Engineer: The surface this binder covers is a patch of helix and loop on a bacterial two-component system response regulator.

Target sequence: MSSRVVLLVEDNERNLKLARDVLEYAGFTVLVATTGEEAVATAQSSAPDVILMDLQLPGIDGHAALSLLRADSSTWHIPVVALTAFAMAQDRDRALAAGFDGYLEKPISVRSFPDQVRAHLRTEDPR

Starting minibinder: MTEEELRERLERTMERLIERGVKYGMDYIIPYVNYLEEILESSPLTKEELEELLEQLEYLEDISEAKVKKKKKKKKKKKKKKKKKKKKR

Predicted structure:
């Protein structure tokens, strides 16, 4: 079995390094993007198993990036989990209503983060 | 473990992490430890909440140790290569 591939979309360098190091330690292969446009292009070329999408990105934001992913036949099915610094119920409700498959708050919990990401991966079906 | 022992262990772990972050250039460690320290200081925490904070710090310490060990292995390989080059002369 190959390692699962996470596309991590985050423009803050320290947040990116933290999340990447946590996920790599847990055995994931991590691809990175720092803009919404780069996220869409990377997802199209690399077909990650899950996308972790910061909602506040330079260029197109995370909601716009999600819309583009859902409109493309090569990426529409990829789980997309929102990352946000905002813990208000309105922000969570908006993200889920917009079609994000999940919602995680920043700063990440380093202990929980790998399992939170695993919860959005599809289980391999042998039949 | 008593609450006092938990707080002492939290403090020691935070100190080790900050020192390692500075020494090995893992620049996200200091802000993350500061974030956890603010939680520790901002309100009374239950013993269970203190234990959860400690688990996070210790997991981060494990990650940082793995990165340091990788860096030390790379340095040893470079040192051996330099020594072999000098012997060829």
């Amino acid at each position: 079995m190959s390692s699962r591939v996470v596309l991590l979309v985050e423009d803050n360098e320290r947040n990116l390094k933290l999340a990447r190091d946590v996920l790599e330690y847990a055995g994931f292969t991590v691809l990175v993007a720092t803009t919404g446009e780069e996220a869409v292009a990377t997802a199209q070329s690399s077909a990650p198993d899950v996308i972790l999408m910061d909602l506040q990105l330079p260029g197109i934001d995370g909601h716009a990036a999600l819309s583009l992913l859902r409109a493309d036949s090569s990426t529409w099915h990829i789980p997309v989990v929102a990352l946000t610094a905002f813990a208000m119920a309105q922000d969570r409700d908006r993200a889920l209503a917009a079609g994000f498959d999940g919602y995680l708050e920043k700063p990440i919990s380093v202990r929980s983060f790998p399992d939170q990401v695993r919860a959005h991966l599809r289980t391999e079906d042998p039949r | 473990m008593t609450e006092e022992e938990l707080r002492e262990r939290l403090e020691r772990t935070m100190e080790r992490l900050i020192e390692r972050g500075v020494k090995y250039g893992m620049d996200y460690i200091i802000p993350y430890v500061n974030y956890l320290e603010e939680i520790l200081e901002s309100s009374p925490l239950t013993k269970e909440e203190l234990e959860e904070l400690l688990e996070q710090l210790e997991y981060l310490e494990d990650i940082s140790e793995a990165k340091v060990k990788k860096k030390k292995k790379k340095k040893k390989k470079k040192k051996k290569k330099k020594k072999k080059k000098k012997k060829k002369r």

Analyst: The target offers charged Arg14, Lys17 and Asp21, greasy Leu18 and Val22, aromatic Tyr25, and a loop from Pro107 to Arg111. The binder's second and third helices face them. All structures and binding outcomes here are computational predictions, and none has been measured.

Engineer: Each round changes the reference, the best binder so far. What about Y32L with A66G? Tyr32 touches target Leu18 and the loop, hydrogen-bonding to the backbone of Ile108 and Val110. Ala66 meets target Tyr25.

Analyst: The calculation strongly disfavors the pair and finds no reliable placement. Leucine cannot make those hydrogen bonds, and glycine may loosen the helix.

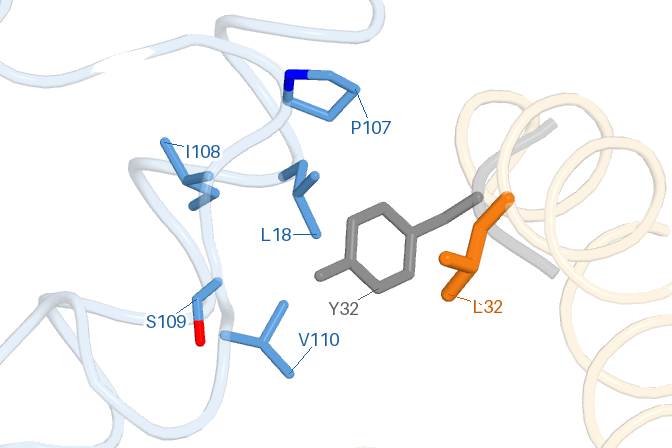
Y32L overlaid on the reference pose near target Leu18 and Pro107 to Val110, with the old side chain gray, the new orange and target residues blue. Throughout, dashed lines are the polar contacts of just the one model drawn; the discussion ignores those that don't recur across predictions.

Engineer: Y28F and I63L? Tyr28 lies against target Arg14, Lys17 and Leu18 and hydrogen-bonds to Asp21. Ile63 contacts target Asp21, Val22 and Tyr25.

Analyst: Predicted affinity is far lower, with the binding geometry unresolved. Phenylalanine lacks the hydroxyl and leucine branches differently; either could be responsible.

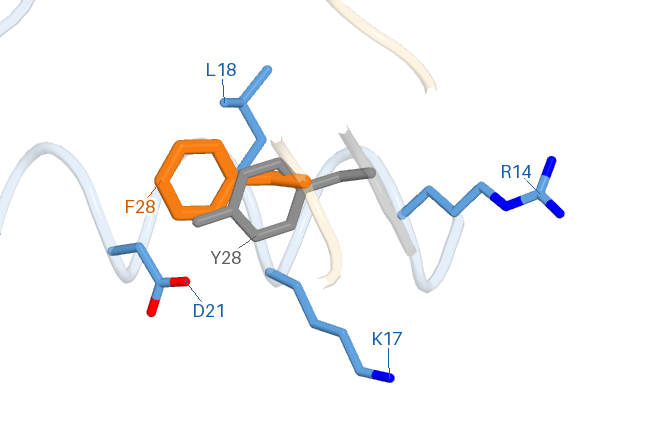
Y28F overlaid on the reference pose near target Arg14, Lys17, Leu18 and Asp21.

Engineer: Take Y32Q, at the loop-binding tyrosine, with K67R. Lys67 forms a salt bridge with target Asp21.

Analyst: This is expected to hurt badly. Gln32 retains only Leu18, and binder Gln56 loses part of its hold on the loop, so the ring may organize that region. Arg67 bridges target Asp21 and Glu24 but approaches like-charged Arg20.

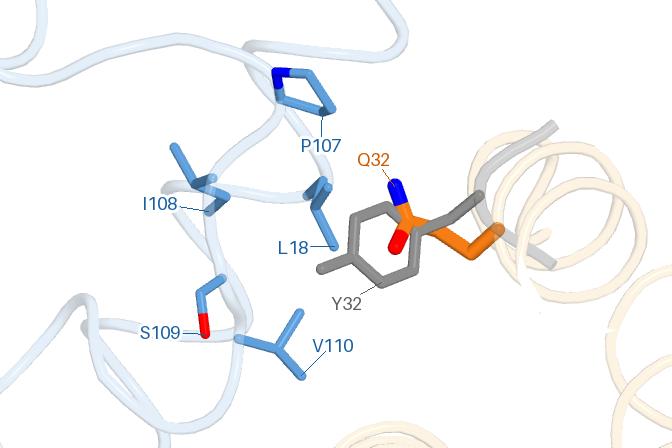
Y32Q beside target Leu18 and Pro107 to Val110.

Engineer: Suppose K67R, at that salt bridge, comes with L60K. Leu60 just grazes target Leu18 and Val110.

Analyst: That combination is heavily disfavored by the calculation, and no dependable complex emerges. Lysine would put a charge among greasy side chains, a plausible cost.

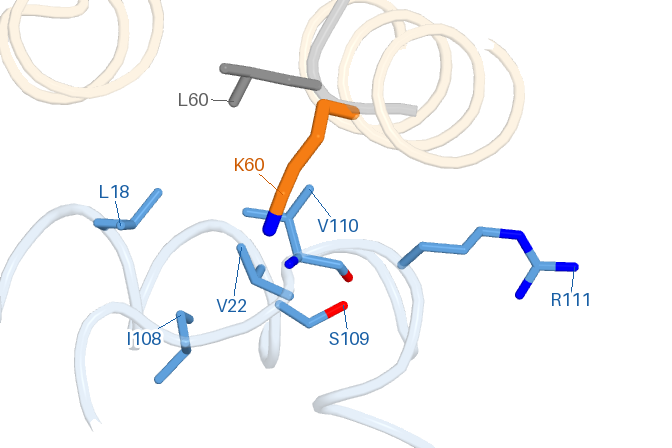
L60K overlaid on the reference pose near target Leu18, Val22 and Val110.

Engineer: And P31F with L60Q? Pro31 rests against target Arg14, while Leu60 skims the greasy patch.

Analyst: Predicted affinity falls sharply, leaving the placement uncertain. Phenylalanine may crowd Arg14, or polar glutamine may suit the patch poorly.

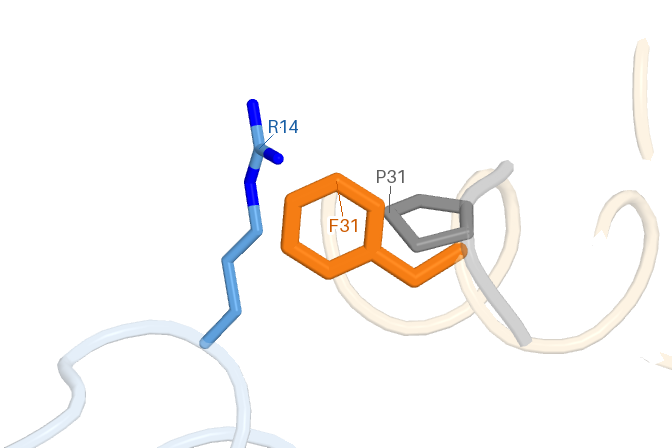
P31F overlaid on the reference pose near target Arg14.

Engineer: What do Y28E and I63K do? Both original residues touch target Asp21, with Leu18 or Val22 alongside.

Analyst: They are expected to hurt greatly, and the model settles on no arrangement. Glutamate could repel Asp21, while lysine brings charge against Val22.

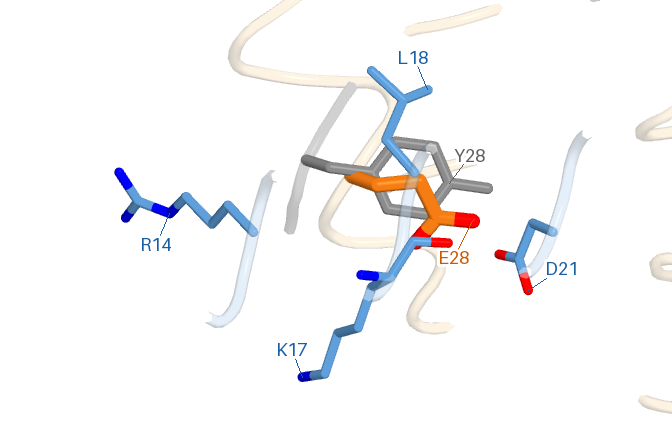
Y28E overlaid on the reference pose near target Arg14, Lys17, Leu18 and Asp21.

Engineer: Consider Y28P, at the Asp21 partner, plus Y59W. Tyr59 lies against target Tyr25, Val110 and Arg111.

Analyst: The calculation disfavors this by a wide margin, without a trustworthy pose. Proline removes the aromatic ring and hydroxyl and may distort the helix; tryptophan's bulk could contribute.

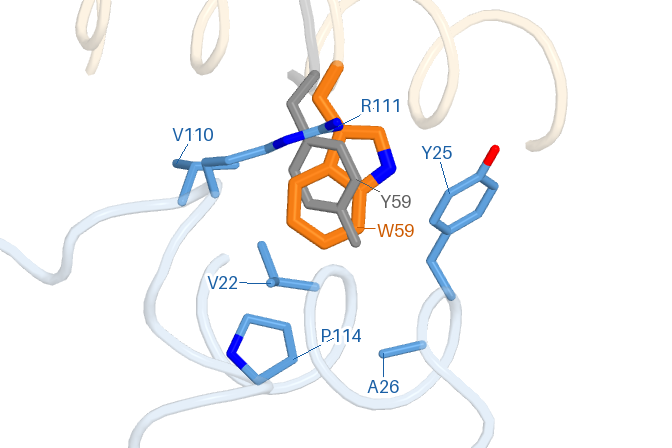
Y59W beside target Tyr25, Val110 and Arg111.

Engineer: How about Y32L together with K67R, changing the loop contact and the Asp21 salt bridge?

Analyst: Predicted affinity is much lower, and the docking is undetermined. Y32L has now fared poorly with different partners, suggesting the tyrosine matters, though neither round isolates it.

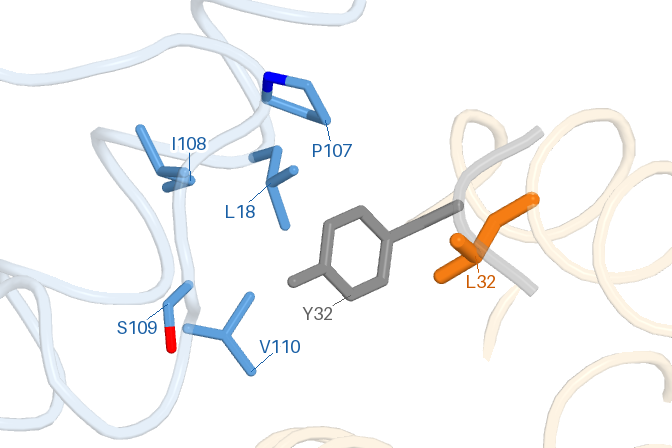
Y32L beside target Leu18 and Pro107 to Val110.

Engineer: Y32M and L60A? Both original residues reach target Leu18 and Val110, Leu60 only lightly.

Analyst: A large loss is expected, with no credible bound structure. Methionine cannot replace the tyrosine's hydrogen bonds, and alanine may leave a cavity.

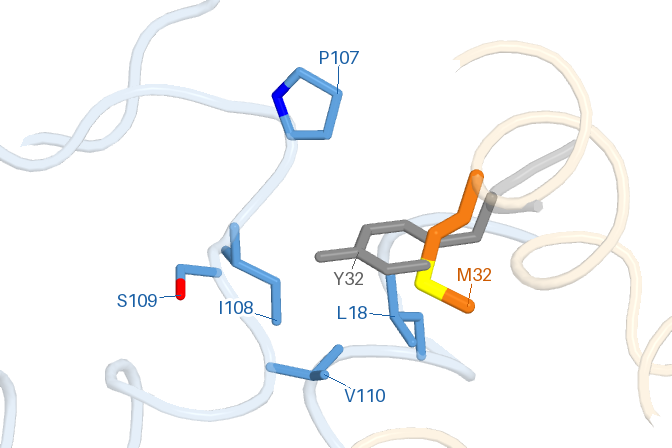
Y32M overlaid on the reference pose near target Leu18 and Pro107 to Val110.

Engineer: What of P31K with D62F? Pro31 touches target Arg14, and Asp62 touches target Tyr25.

Analyst: The pair is disfavored by the calculation. Lys31 still meets Arg14, probably with some repulsion, and Phe62 hardly reaches Tyr25. Binder Asp27 switches its salt bridge from target Lys17 to Arg14.

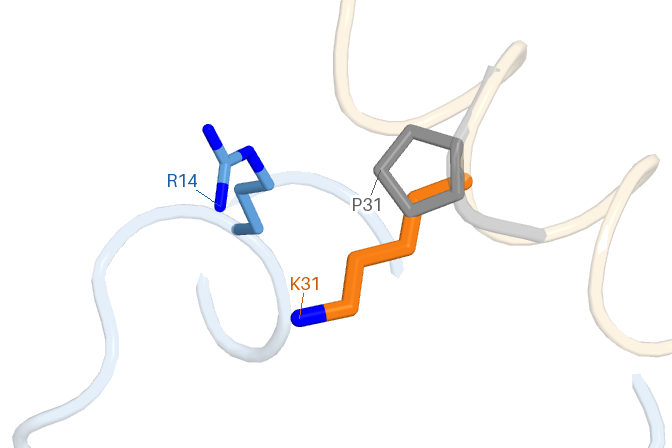
P31K beside target Arg14.

Engineer: Then Y28N and L60S, replacing the ring beside target Asp21 and the leucine near target Val110?

Analyst: Predicted affinity drops steeply, and the binder's position is unclear. Both replacements are smaller and polar, so they probably cover target Leu18 less well.

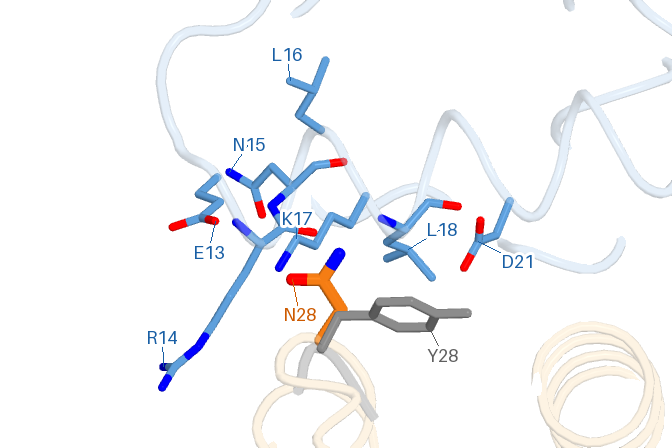
Y28N overlaid on the reference pose near target Arg14, Lys17, Leu18 and Asp21.

Engineer: N34M with I63V? Asn34 has no lasting target contact; Ile63 sits against target Asp21, Val22 and Tyr25.

Analyst: These are expected to help, and both enter the reference. Val63 keeps the same partners, while Met34 makes no stable contact. Binder Gln56 gains contact with target Val110 and a hydrogen bond to Arg111's backbone, though Tyr32 loses Pro107. Valine keeps isoleucine's branching with less bulk and may seat the helix better, but methionine could also help by stabilizing its own helix.

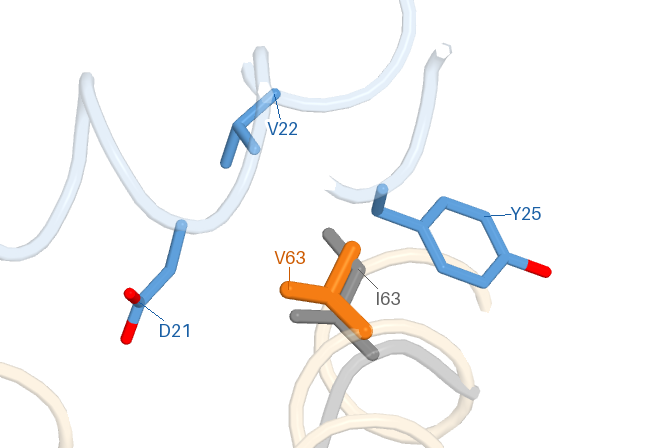
I63V beside target Asp21, Val22 and Tyr25.

Engineer: What follows from P44K and Q56N? Pro44, in a binder loop, has no regular target contact. Gln56 hydrogen-bonds to target Ser109 and the backbone of Val110 and Arg111.

Analyst: Predicted affinity is lower. Asn56 keeps those bonds but loses packing against Val110, and binder Tyr32 loses its bond to that residue. The shorter side chain may fit less well, although Lys44, still off the interface, could affect the fold.

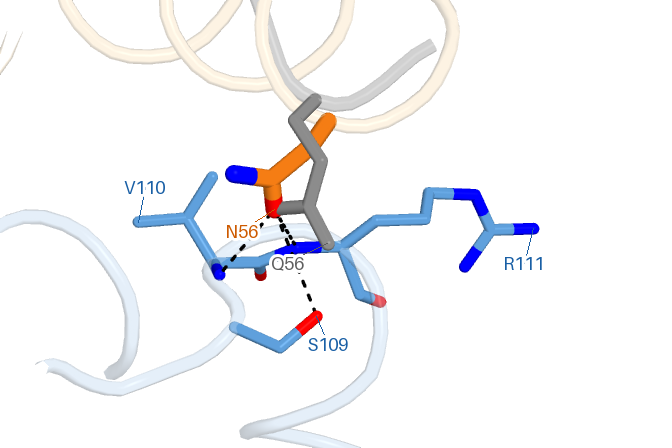
Q56N beside target Ser109, Val110 and Arg111.

Engineer: D27E and S43G? Asp27 has a salt bridge to target Lys17 and a backbone hydrogen bond with target Arg14. Ser43, in a binder loop, has no steady partner on the target.

Analyst: The calculation favors them, so both are carried forward. Neither new residue holds a persistent target contact, so contacts do not explain the gain. The Lys17 bridge appears dispensable.

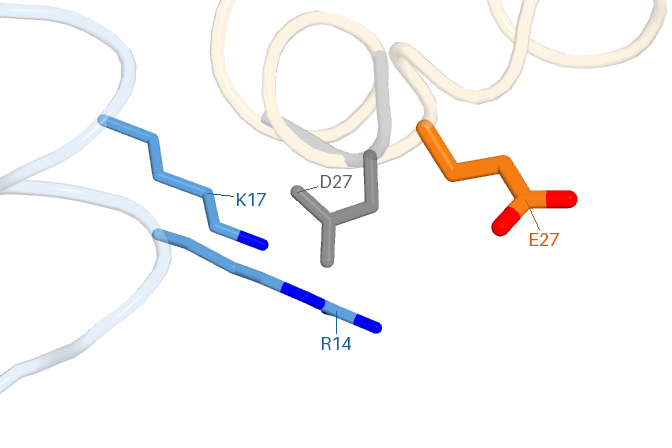
D27E beside target Arg14 and Lys17.

Engineer: What happens with Y59A and K67R? Tyr59 touches target Tyr25, Val110 and Arg111; Lys67 pairs with target Asp21.

Analyst: Predicted affinity is about level, and the reference stays. Ala59 loses Tyr25, but binder Glu55 gains a salt bridge to Arg111 and Leu60 contacts Val110 more fully. Arg67 again bridges Asp21 and Glu24 near Arg20. Gains may offset losses, and the earlier drops with K67R more likely reflect its companion substitutions.

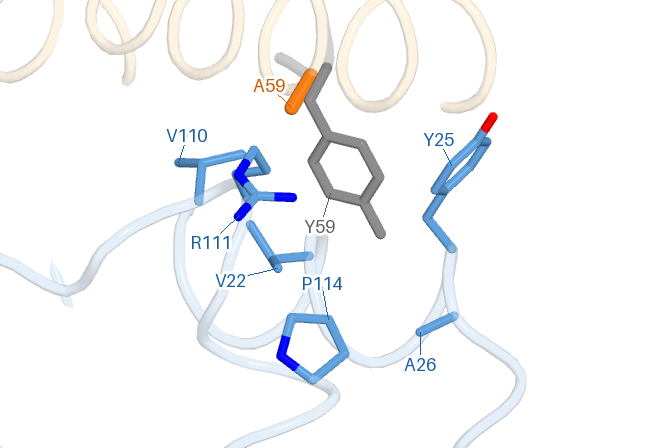
Y59A beside target Tyr25, Val110 and Arg111.

Engineer: E49Q and S64A? Both sit in the third helix without consistent target contact.

Analyst: The calculation is essentially indifferent, so neither is kept. The new residues also stay off the target, which probably explains it.

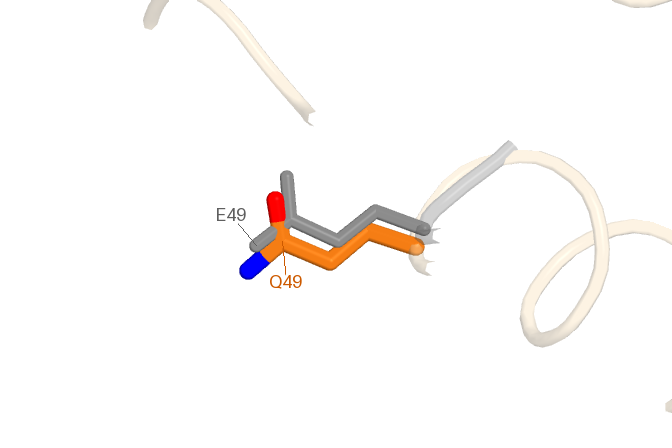
E49Q, with no target residue close enough to draw.

Engineer: And Y32R with Y59F? Tyr32 now touches target Leu18, Pro107, Ile108 and Val110, with its hydrogen bonds to the loop backbone. Tyr59 still meets target Tyr25, Val110 and Arg111.

Analyst: This is expected to hurt severely. Phe59 keeps its partners, but Arg32 holds only Leu18 and Ile108. The binder shifts, with Pro31 leaving target Arg14 and Gln56 leaving target Ser109. Losing Tyr32 is the likelier cause, since position 59 accommodated even alanine.

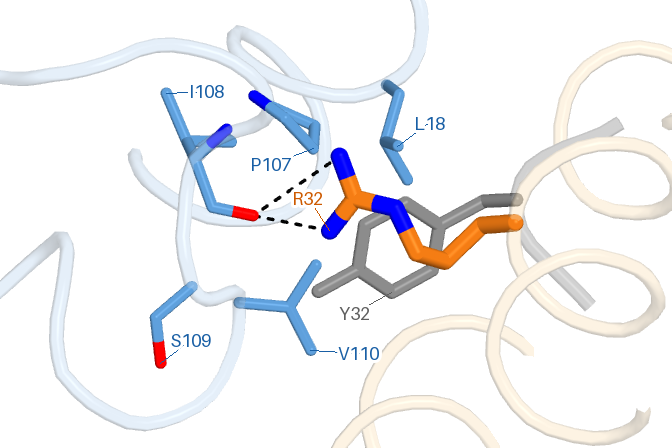
Y32R beside target Leu18 and Pro107 to Val110.

Engineer: I29L with L60W? Both original residues brush target Leu18, and Leu60 also brushes Val110.

Analyst: Predicted affinity is far lower, with no convincing placement. Tryptophan may be too large. Every round changing Leu60 fared poorly, so it may support the interface or fold, though it never changed alone.

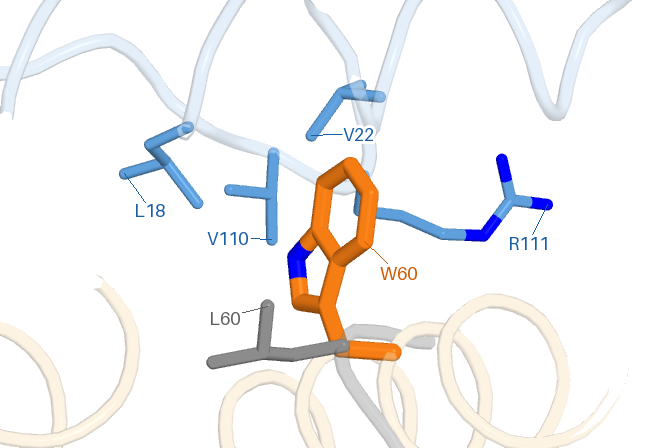
L60W overlaid on the reference pose near target Leu18, Val22, Val110 and Arg111.

Engineer: Which design comes out best?

Analyst: The one carrying D27E, N34M, S43G and I63V. The calculation strongly favors it over the start and is confident in its interface.

Final sequence: MTEEELRERLERTMERLIERGVKYGMEYIIPYVMYLEEILESGPLTKEELEELLEQLEYLEDVSEAKVKKKKKKKKKKKKKKKKKKKKR

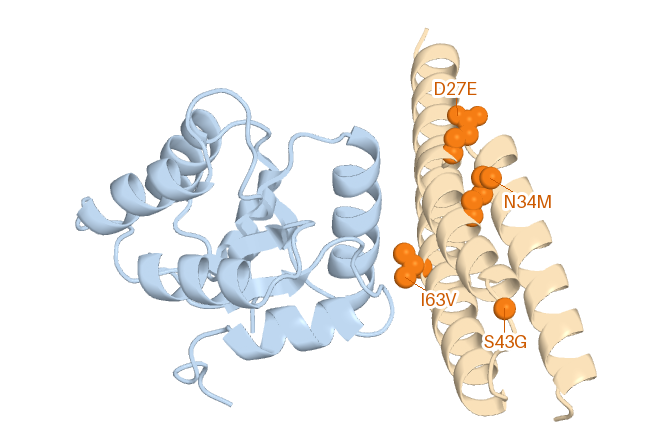
The final complex, with the target pale blue, the binder pale orange and side chains that differ from the start as orange spheres.

Engineer: So what does this target want?

Analyst: The predictions favor tyrosines at binder positions 28 and 32, covering target Leu18 while hydrogen-bonding to Asp21 and the loop backbone, respectively. They favor glutamine at 56 along that loop, leucine at 60, and compact valine at 63 against target Val22 and Tyr25. A positive side chain at 67 pairs with Asp21. Binder Pro31, Tyr35, Asp62 and Ala66 complete the rim, and position 59 appears more forgiving.

The predictions argue against replacing Tyr28, Tyr32 or Leu60, shortening Gln56, or putting positive charge at 31 or 63. Because substitutions always came in pairs, each single-position preference remains an inference.